The starting design is a nanobody against the BH2963 protein of Halalkalibacterium halodurans, and it lays its CDR3 loop across a patch of target strands and helices.

Target sequence: MLDEVQRNLVQRYIILTLVRQALEKDFNTLQASSLFCQESLHSFLTERMHEVGREIGALQRALRKQKLTIKKEKNDGFFTKYSYYFKGYEGTFSLLNARLKHDALTYMKRHLFKLETKQ

Starting nanobody: EVQLVESGGGVVQPGGSLRLSCAASGFTISRADLYWYRQAAGIERELIASIDRKGITKYVDSVKGRFTISRDNSENTMYLQMNSLRAEDTGLYYCTAARSLGPTGSGGMYELYWGQGTLVTVSS

Folding the sequences together gives this model.
Amino acid sequence: MLDEVQRNLVQRYIILTLVRQALEKDFNTLQASSLFCQESLHSFLTERMHEVGREIGALQRALRKQKLTIKKEKNDGFFTKYSYYFKGYEGTFSLLNARLKHDALTYMKRHLFKLETKQ
Amino acid sequence: EVQLVESGGGVVQPGGSLRLSCAASGFTISRADLYWYRQAAGIERELIASIDRKGITKYVDSVKGRFTISRDNSENTMYLQMNSLRAEDTGLYYCTAARSLGPTGSGGMYELYWGQGTLVTVSS
Repeated sequence: MLDEVQRNLVQRYIILTLVRQALEKDFNTLQASSLFCQESLHSFLTERMHEVGREIGALQRALRKQKLTIKKEKNDGFFTKYSYYFKGYEGTFSLLNARLKHDALTYMKRHLFKLETKQ
Repeated sequence: EVQLVESGGGVVQPGGSLRLSCAASGFTISRADLYWYRQAAGIERELIASIDRKGITKYVDSVKGRFTISRDNSENTMYLQMNSLRAEDTGLYYCTAARSLGPTGSGGMYELYWGQGTLVTVSS
């Protein structure tokens, strides 16, 4: 069983990988559109993706230091199941997809876009 | 040894009613979020109803107004009342309990437990 520090690390890593995926999807959608501010938006999203990439790299190093490996297993539309391997032990946990989406959006608003959010 | 056992499935005519039960053992449901899923042949398993620890319910549009999820914490049992049944409601119905792995559930990590399913067939 993961301890609280390990659970927070894993959860943040998963959330940030989702943020990067969402940014990549939005970047691709933006490339297919004709917006007045398209180049500025491209530059903005590119910088945000670099910021997220650096934090993901730091989290990956922290996971490796803990000898903690995570594998995404199955997504049933509402829960996503993961397996973890830690010092020869293995286990599973599930995350609620709606909470993952909410937390990813909150991260983007607060830390990447610097938008005011209610706490 | 957590175990969820569904019962109450059967064959019923369109417009009929069934009441499904999900009896839990090995844990108390009072601290769990509870779900009903269903799976029709050739279709992905879908969530149809949920009830959280505070009794707040949610339903998918296809069952809203016809199905009612409830919990009886003193009997350690969850129910699904299904009214106005339609042919498309035919399927295997699973109950699920989501037990938080953190002390408060604030971390959003769960251990999911599944029942074996109970079959509901709606046919004329």

With each chain numbered sequentially, binder Met109 rests against target Arg7, Val10, Phe93 and Leu95. Binder Tyr110 pairs backbones with target Ser94, and the backbone of binder Gly107 hydrogen-bonds to target Gln11. Binder Tyr35, Ala98, Tyr110 and Leu112 gather around target Phe79.

All structures here are models, and all outcomes are predictions drawn from them, not measurements. Each candidate makes substitutions in the template, the best nanobody so far, and is compared with it.

## Candidate 1

Q: What do p.Gly108Thr and p.Met109Tyr do?

A: Predicted affinity is far lower, and no reliable pose emerges. Tyrosine may be too bulky for the methionine's niche, though the threonine could also contribute.

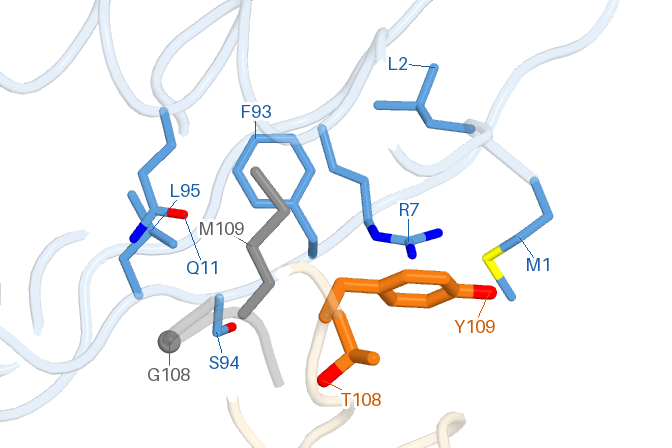
Overlaid on the template's pose, p.Gly108Thr and p.Met109Tyr (old side chains gray, new orange) appear with target Arg7, Gln11 and Phe93 (blue). Throughout, dashed lines are the polar contacts of just the one model drawn; some don't hold up in repeat predictions, and the text doesn't count them.

## Candidate 2

Q: How do p.Ser106Trp and p.Gly107Gln fare?

A: They rank far lower. Binder Ser106 has no steady contact to lose, but Gly107 bonds to target Gln11. Larger residues might disturb this turn, although their placement is uncertain.

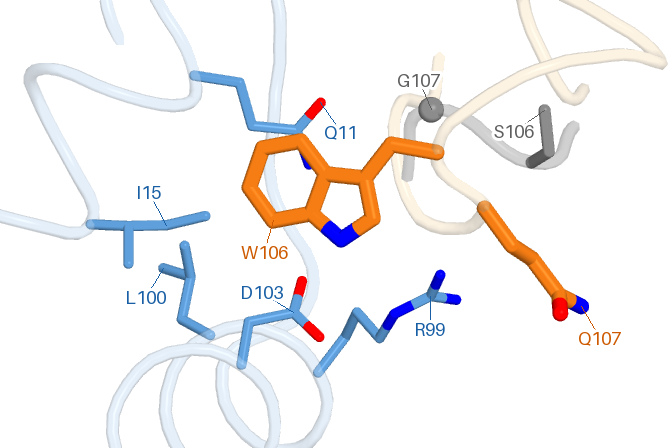
An overlay on the template's pose shows p.Ser106Trp and p.Gly107Gln with target Gln11 and Arg99.

## Candidate 3

Q: What about p.Lys54Gly with p.Met109Leu?

A: The pair is predicted to weaken binding greatly, leaving no dependable pose. Binder Lys54, in CDR2, has no steady contact, so suspicion falls on altered packing at 109 in this version of the loop.

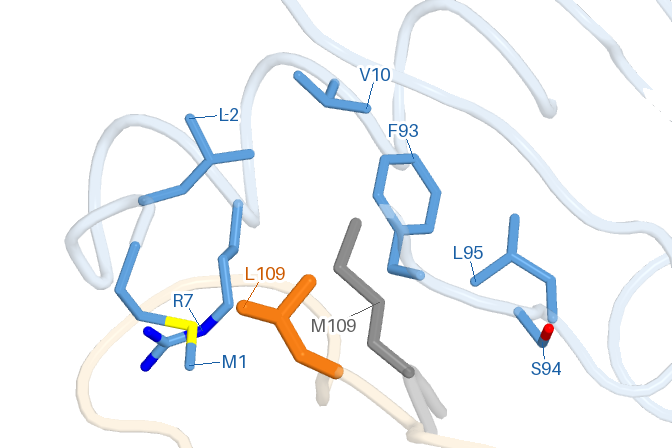
Here p.Met109Leu is laid onto the template's pose beside target Val10, Phe93 and Leu95.

## Candidate 4

Q: What follows from p.Ala98Met, p.Gly107Asn and p.Tyr110Leu?

A: The trio is computed to be strongly unfavorable. The original residues engage target Phe79, Gln11 and Ser94, and without a trustworthy new pose, no single substitution can be blamed.

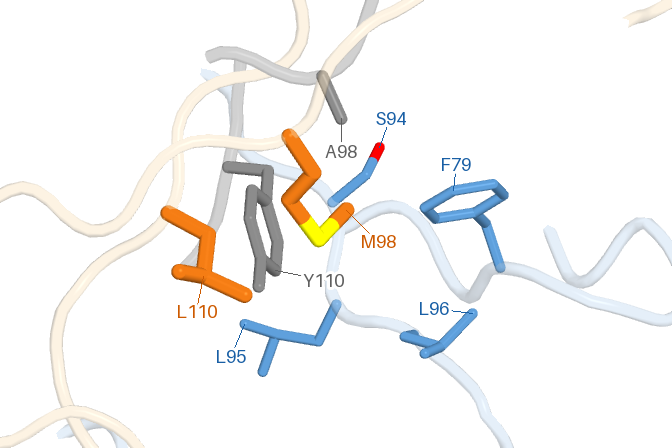
Target Phe79 and Ser94 are drawn with p.Ala98Met and p.Tyr110Leu.

## Candidate 5

Q: Where do p.Lys54Gly and p.Gly108Leu rank?

A: About level, so the template stays. Binder position 54 still makes no steady contact. Where glycine only grazes the surface, Leu108 packs against target Gln11, Ile15, Arg99 and Asp103. Its backbone bonds to Gln11 while binder Gly107 loses that bond, so gain and loss may cancel.

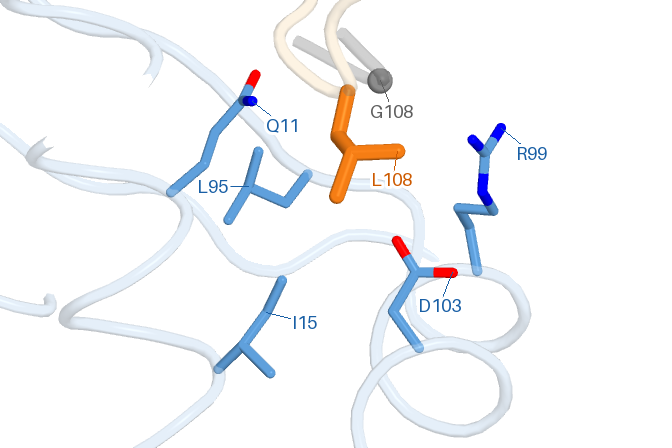
The view shows p.Gly108Leu among target Gln11, Ile15, Arg99 and Asp103.

## Candidate 6

Q: How do p.Ser106Ile and p.Gly107His compare?

A: Predicted affinity is lower, and the pose is uncertain. Two bulky residues may again unsettle the turn that bonds to target Gln11.

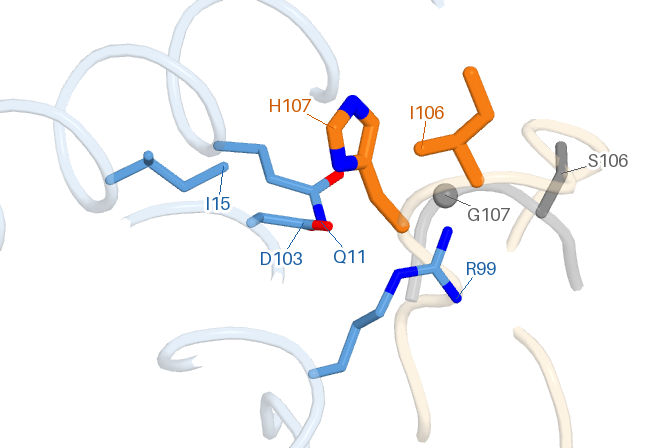
Superposed on the template's pose, p.Ser106Ile and p.Gly107His appear with target Gln11 and Arg99.

## Candidate 7

Q: What comes of p.Thr28Ser, p.Met109Leu and p.Tyr110Phe?

A: This candidate ranks far lower and cannot be placed reliably. Binder Thr28, in CDR1, lacks steady contacts, so the changes facing target Phe93 and Phe79 are likelier causes, conservative as they look.

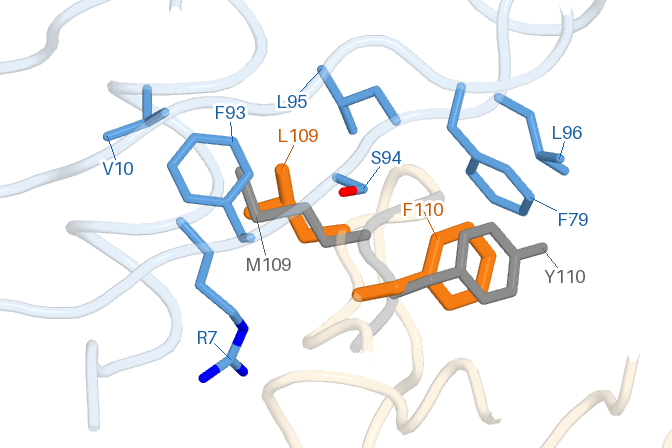
Target Phe79, Phe93 and Ser94 accompany p.Met109Leu and p.Tyr110Phe.

## Candidate 8

Q: And p.Tyr35Trp, p.Leu101Lys and p.Tyr110Phe?

A: They are predicted to be harmful. In the template, both tyrosines touch target Phe79 and the leucine touches target Phe93. Reshaped rings or a new charge may suit this nonpolar surface poorly, but no clear pose confirms it.

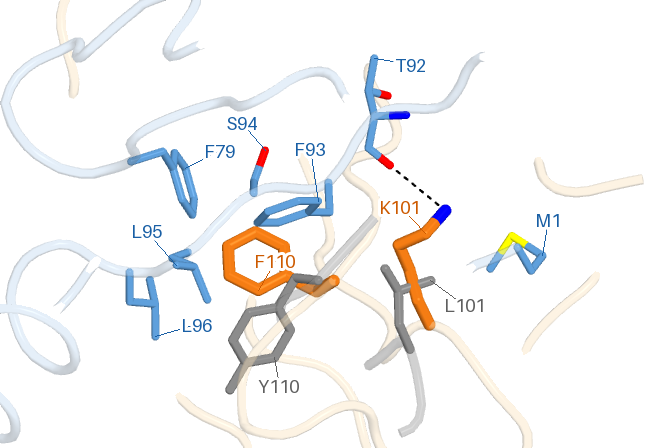
The close-up shows p.Leu101Lys and p.Tyr110Phe with target Phe79 and Phe93.

## Candidate 9

Q: What is the effect of p.Leu101Asp and p.Met109Ala?

A: Predicted affinity is much lower, with no convincing pose. Both original side chains lean on target Phe93, and a carboxylate and a lone methyl probably cannot replace that hydrophobic cover.

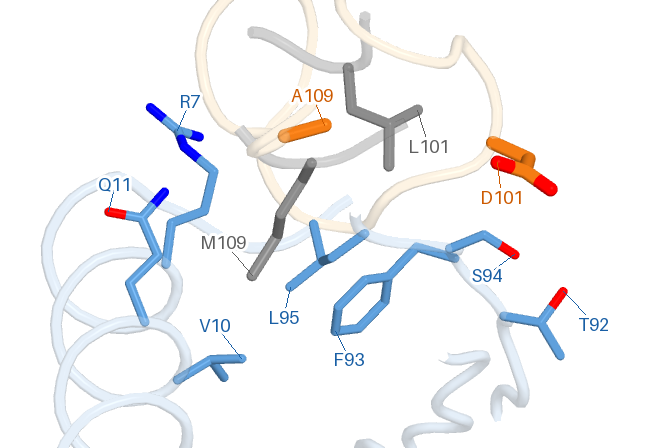
Here p.Leu101Asp and p.Met109Ala appear with target Val10, Phe93 and Leu95.

## Candidate 10

Q: How do p.Tyr110Val and p.Glu111Gln fare?

A: They are predicted to strengthen binding, and both enter the template. Binder Val110 keeps the contact with target Phe79 and the backbone bond to target Ser94, and now also packs against that serine. Binder Gln111 hydrogen-bonds to target Thr92, where glutamate has no steady partner. Either that bond or valine's preference for strand geometry could explain the gain.

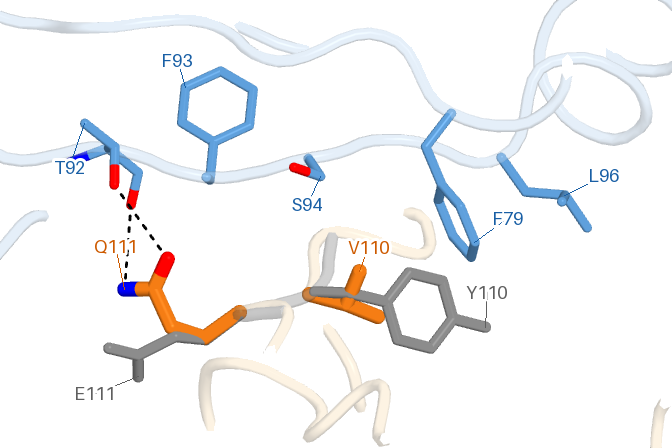
Target Phe79, Thr92 and Ser94 are shown with p.Tyr110Val and p.Glu111Gln.

## Candidate 11

Q: What do p.Thr28Ser and p.Ser106Asp do?

A: They are predicted to be harmless but no help, and are not kept. Binder position 28 stays out of contact. Binder Asp106 trades serine's faint contacts for a salt bridge with target Arg7, so the contacts alone do not explain the tie.

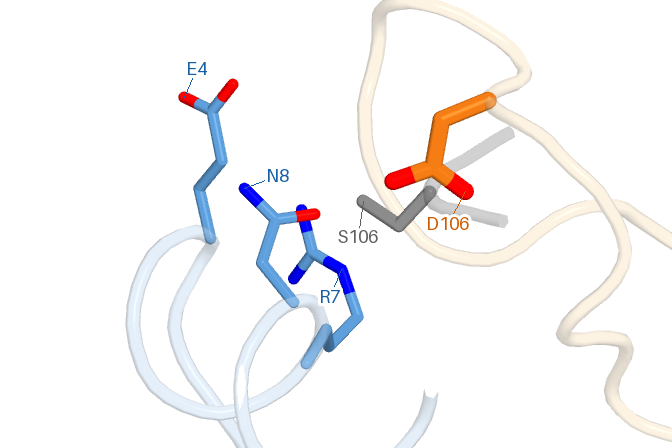
The view shows p.Ser106Asp with target Glu4, Arg7 and Asn8.

## Candidate 12

Q: What about p.Gly108Leu with p.Met109Leu?

A: Predicted affinity is higher, and this becomes the template. Unlike glycine, binder Leu108 packs against target Gln11, Ile15, Leu95, Arg99 and Leu100. Binder Leu109 keeps methionine's contacts except target Leu95. Both leucine backbones bond to target Gln11, replacing the bond from binder Gly107.

Elsewhere, binder Ser106 gains a backbone bond to target Arg99, binder Leu101 reaches target Arg7, and binder Val110 leaves target Phe79. Neither leucine accompanies a gain in earlier candidates, so they may depend on each other or on the updated template.

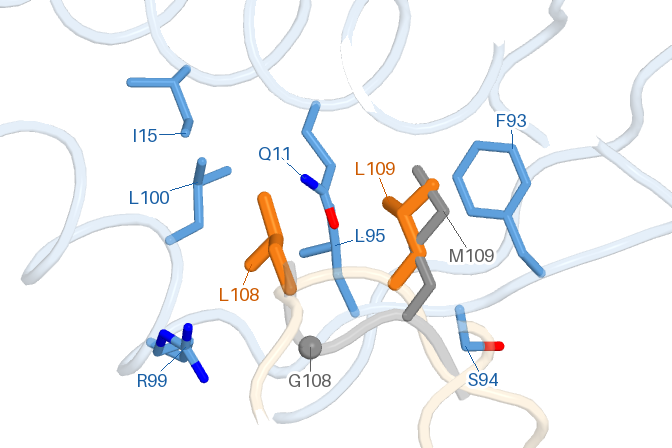
Target Gln11, Ile15, Phe93 and Leu100 are drawn with p.Gly108Leu and p.Met109Leu.

## Candidate 13

Q: Where do p.Ile29Leu, p.Gly107Asp and p.Val110Leu rank?

A: Roughly level, leaving the template unchanged. Binder Asp107 adds a salt bridge to target Arg7, and binder Leu110 and Leu109 regain target Phe79 and Leu95, respectively. Losing the bond from binder Gln111 to target Thr92 may offset this. Binder position 29 stays out of contact.

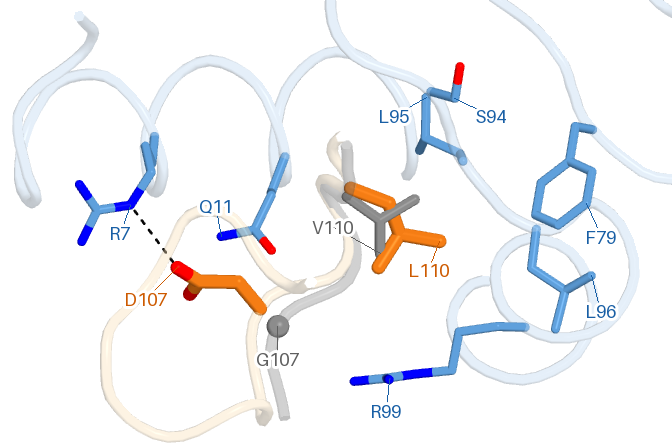
Here p.Gly107Asp and p.Val110Leu appear with target Arg7, Phe79 and Ser94.

## Candidate 14

Q: What follows from p.Thr28Ser, p.Ser106Asp and p.Gly107Asp?

A: The set is computed to be favorable, and all three carry forward. Binder Asp106 keeps the backbone bond to target Arg99 and adds a salt bridge with it. Binder Asp107, like glycine, only brushes the target, Ser28 makes no steady contact, and Leu109 loses its packing against target Arg7. Charge pairing is a plausible reason for the gain, though no substitution is isolated.

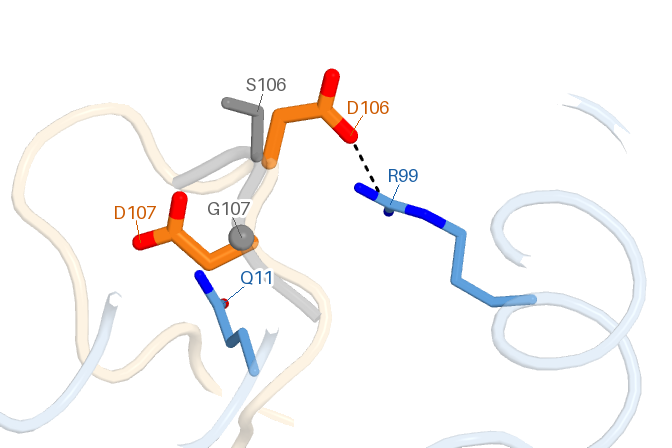
Target Gln11 and Arg99 accompany p.Ser106Asp and p.Gly107Asp.

## Candidate 15

Q: How do p.Ile56Ser, p.Leu108Gly and p.Gln111Arg compare?

A: They rank far lower, with no settled pose. Binder Ile56 and Gln111 have little or no contact in this template, so losing Leu108's packing against the target helices seems the likeliest cause.

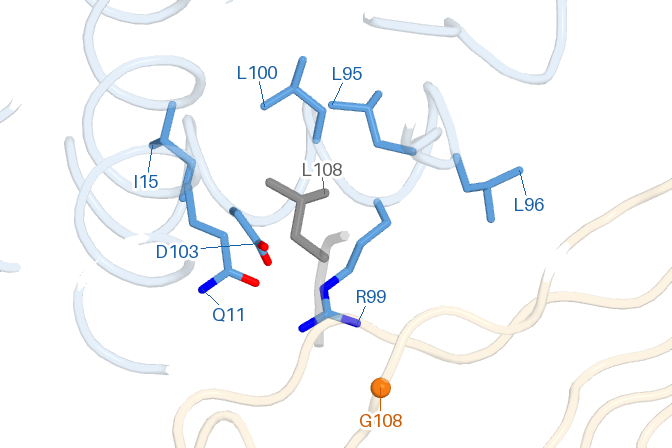
Laid onto the template's pose, p.Leu108Gly is shown with target Ile15, Arg99 and Leu100.

## Candidate 16

Q: What comes of p.Leu108Arg and p.Val110Trp?

A: They are predicted to weaken binding sharply, and the pose is unresolved. Arginine may be repelled by target Arg99 where leucine fits, while tryptophan might disrupt the pairing with target Ser94.

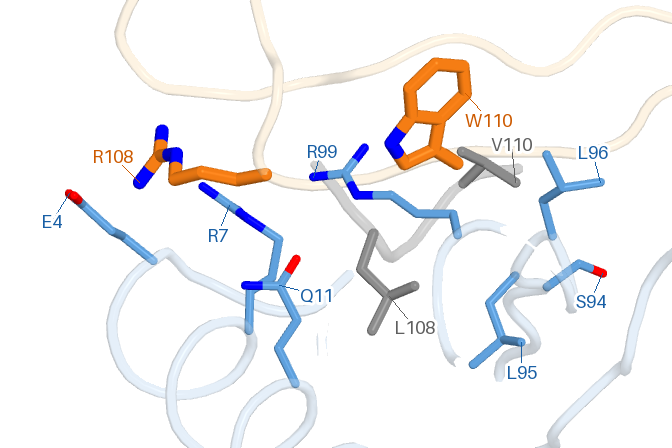
An overlay on the template's pose shows p.Leu108Arg and p.Val110Trp with target Gln11, Ser94 and Arg99.

## Candidate 17

Q: What do p.Asp107Thr, p.Leu109Tyr and p.Gln111Tyr do?

A: Predicted affinity is far lower, without a reliable pose. Of the replaced residues, only Leu109 packs firmly, against target Val10, Gln11 and Phe93. Tyrosine may again be too large there, though it is never tested alone.

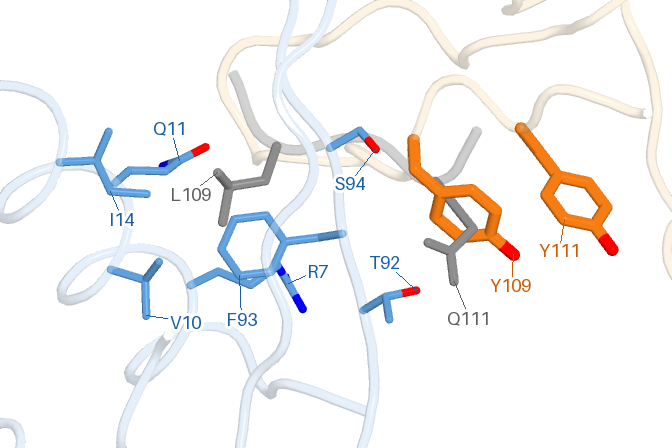
On the template's pose, p.Leu109Tyr and p.Gln111Tyr appear with target Val10, Thr92 and Phe93.

## The resulting design

Candidate 14 is the overall best, ranking far higher than the start, with a moderately confident modeled interface. It carries p.Thr28Ser, p.Ser106Asp, p.Gly107Asp, p.Gly108Leu, p.Met109Leu, p.Tyr110Val and p.Glu111Gln.

Final sequence: EVQLVESGGGVVQPGGSLRLSCAASGFSISRADLYWYRQAAGIERELIASIDRKGITKYVDSVKGRFTISRDNSENTMYLQMNSLRAEDTGLYYCTAARSLGPTGDDLLVQLYWGQGTLVTVSS

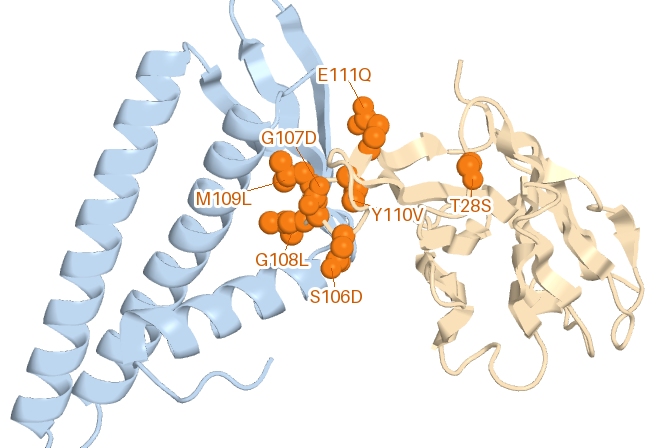
The whole complex shows the target in pale blue and the binder in pale orange, with substituted side chains as orange spheres.

The predictions favor a hydrophobic CDR3 core with an acidic edge. Binder leucines at 108 and 109 together cover target Val10, Gln11, Ile15, Phe93, Leu95 and Leu100, while aspartate at 106, adopted alongside aspartate at 107, pairs with target Arg99. Valine at 110, adopted with glutamine at 111, keeps the backbone bond to target Ser94. Around them, binder Tyr35 and Leu112 meet target Phe79, binder Leu47 meets target Phe78, binder Leu101 meets target Phe93, and binder Tyr37 hydrogen-bonds to target Asp76.

The predictions disfavor combinations that put charge at binder 101, bulky residues at both 106 and 107, arginine or a restored glycine at 108, tyrosine or alanine at 109, or phenylalanine or tryptophan at 110. They also favor choosing neighboring residues together, since leucine at 109 ranks well only in the loop that also carries Leu108.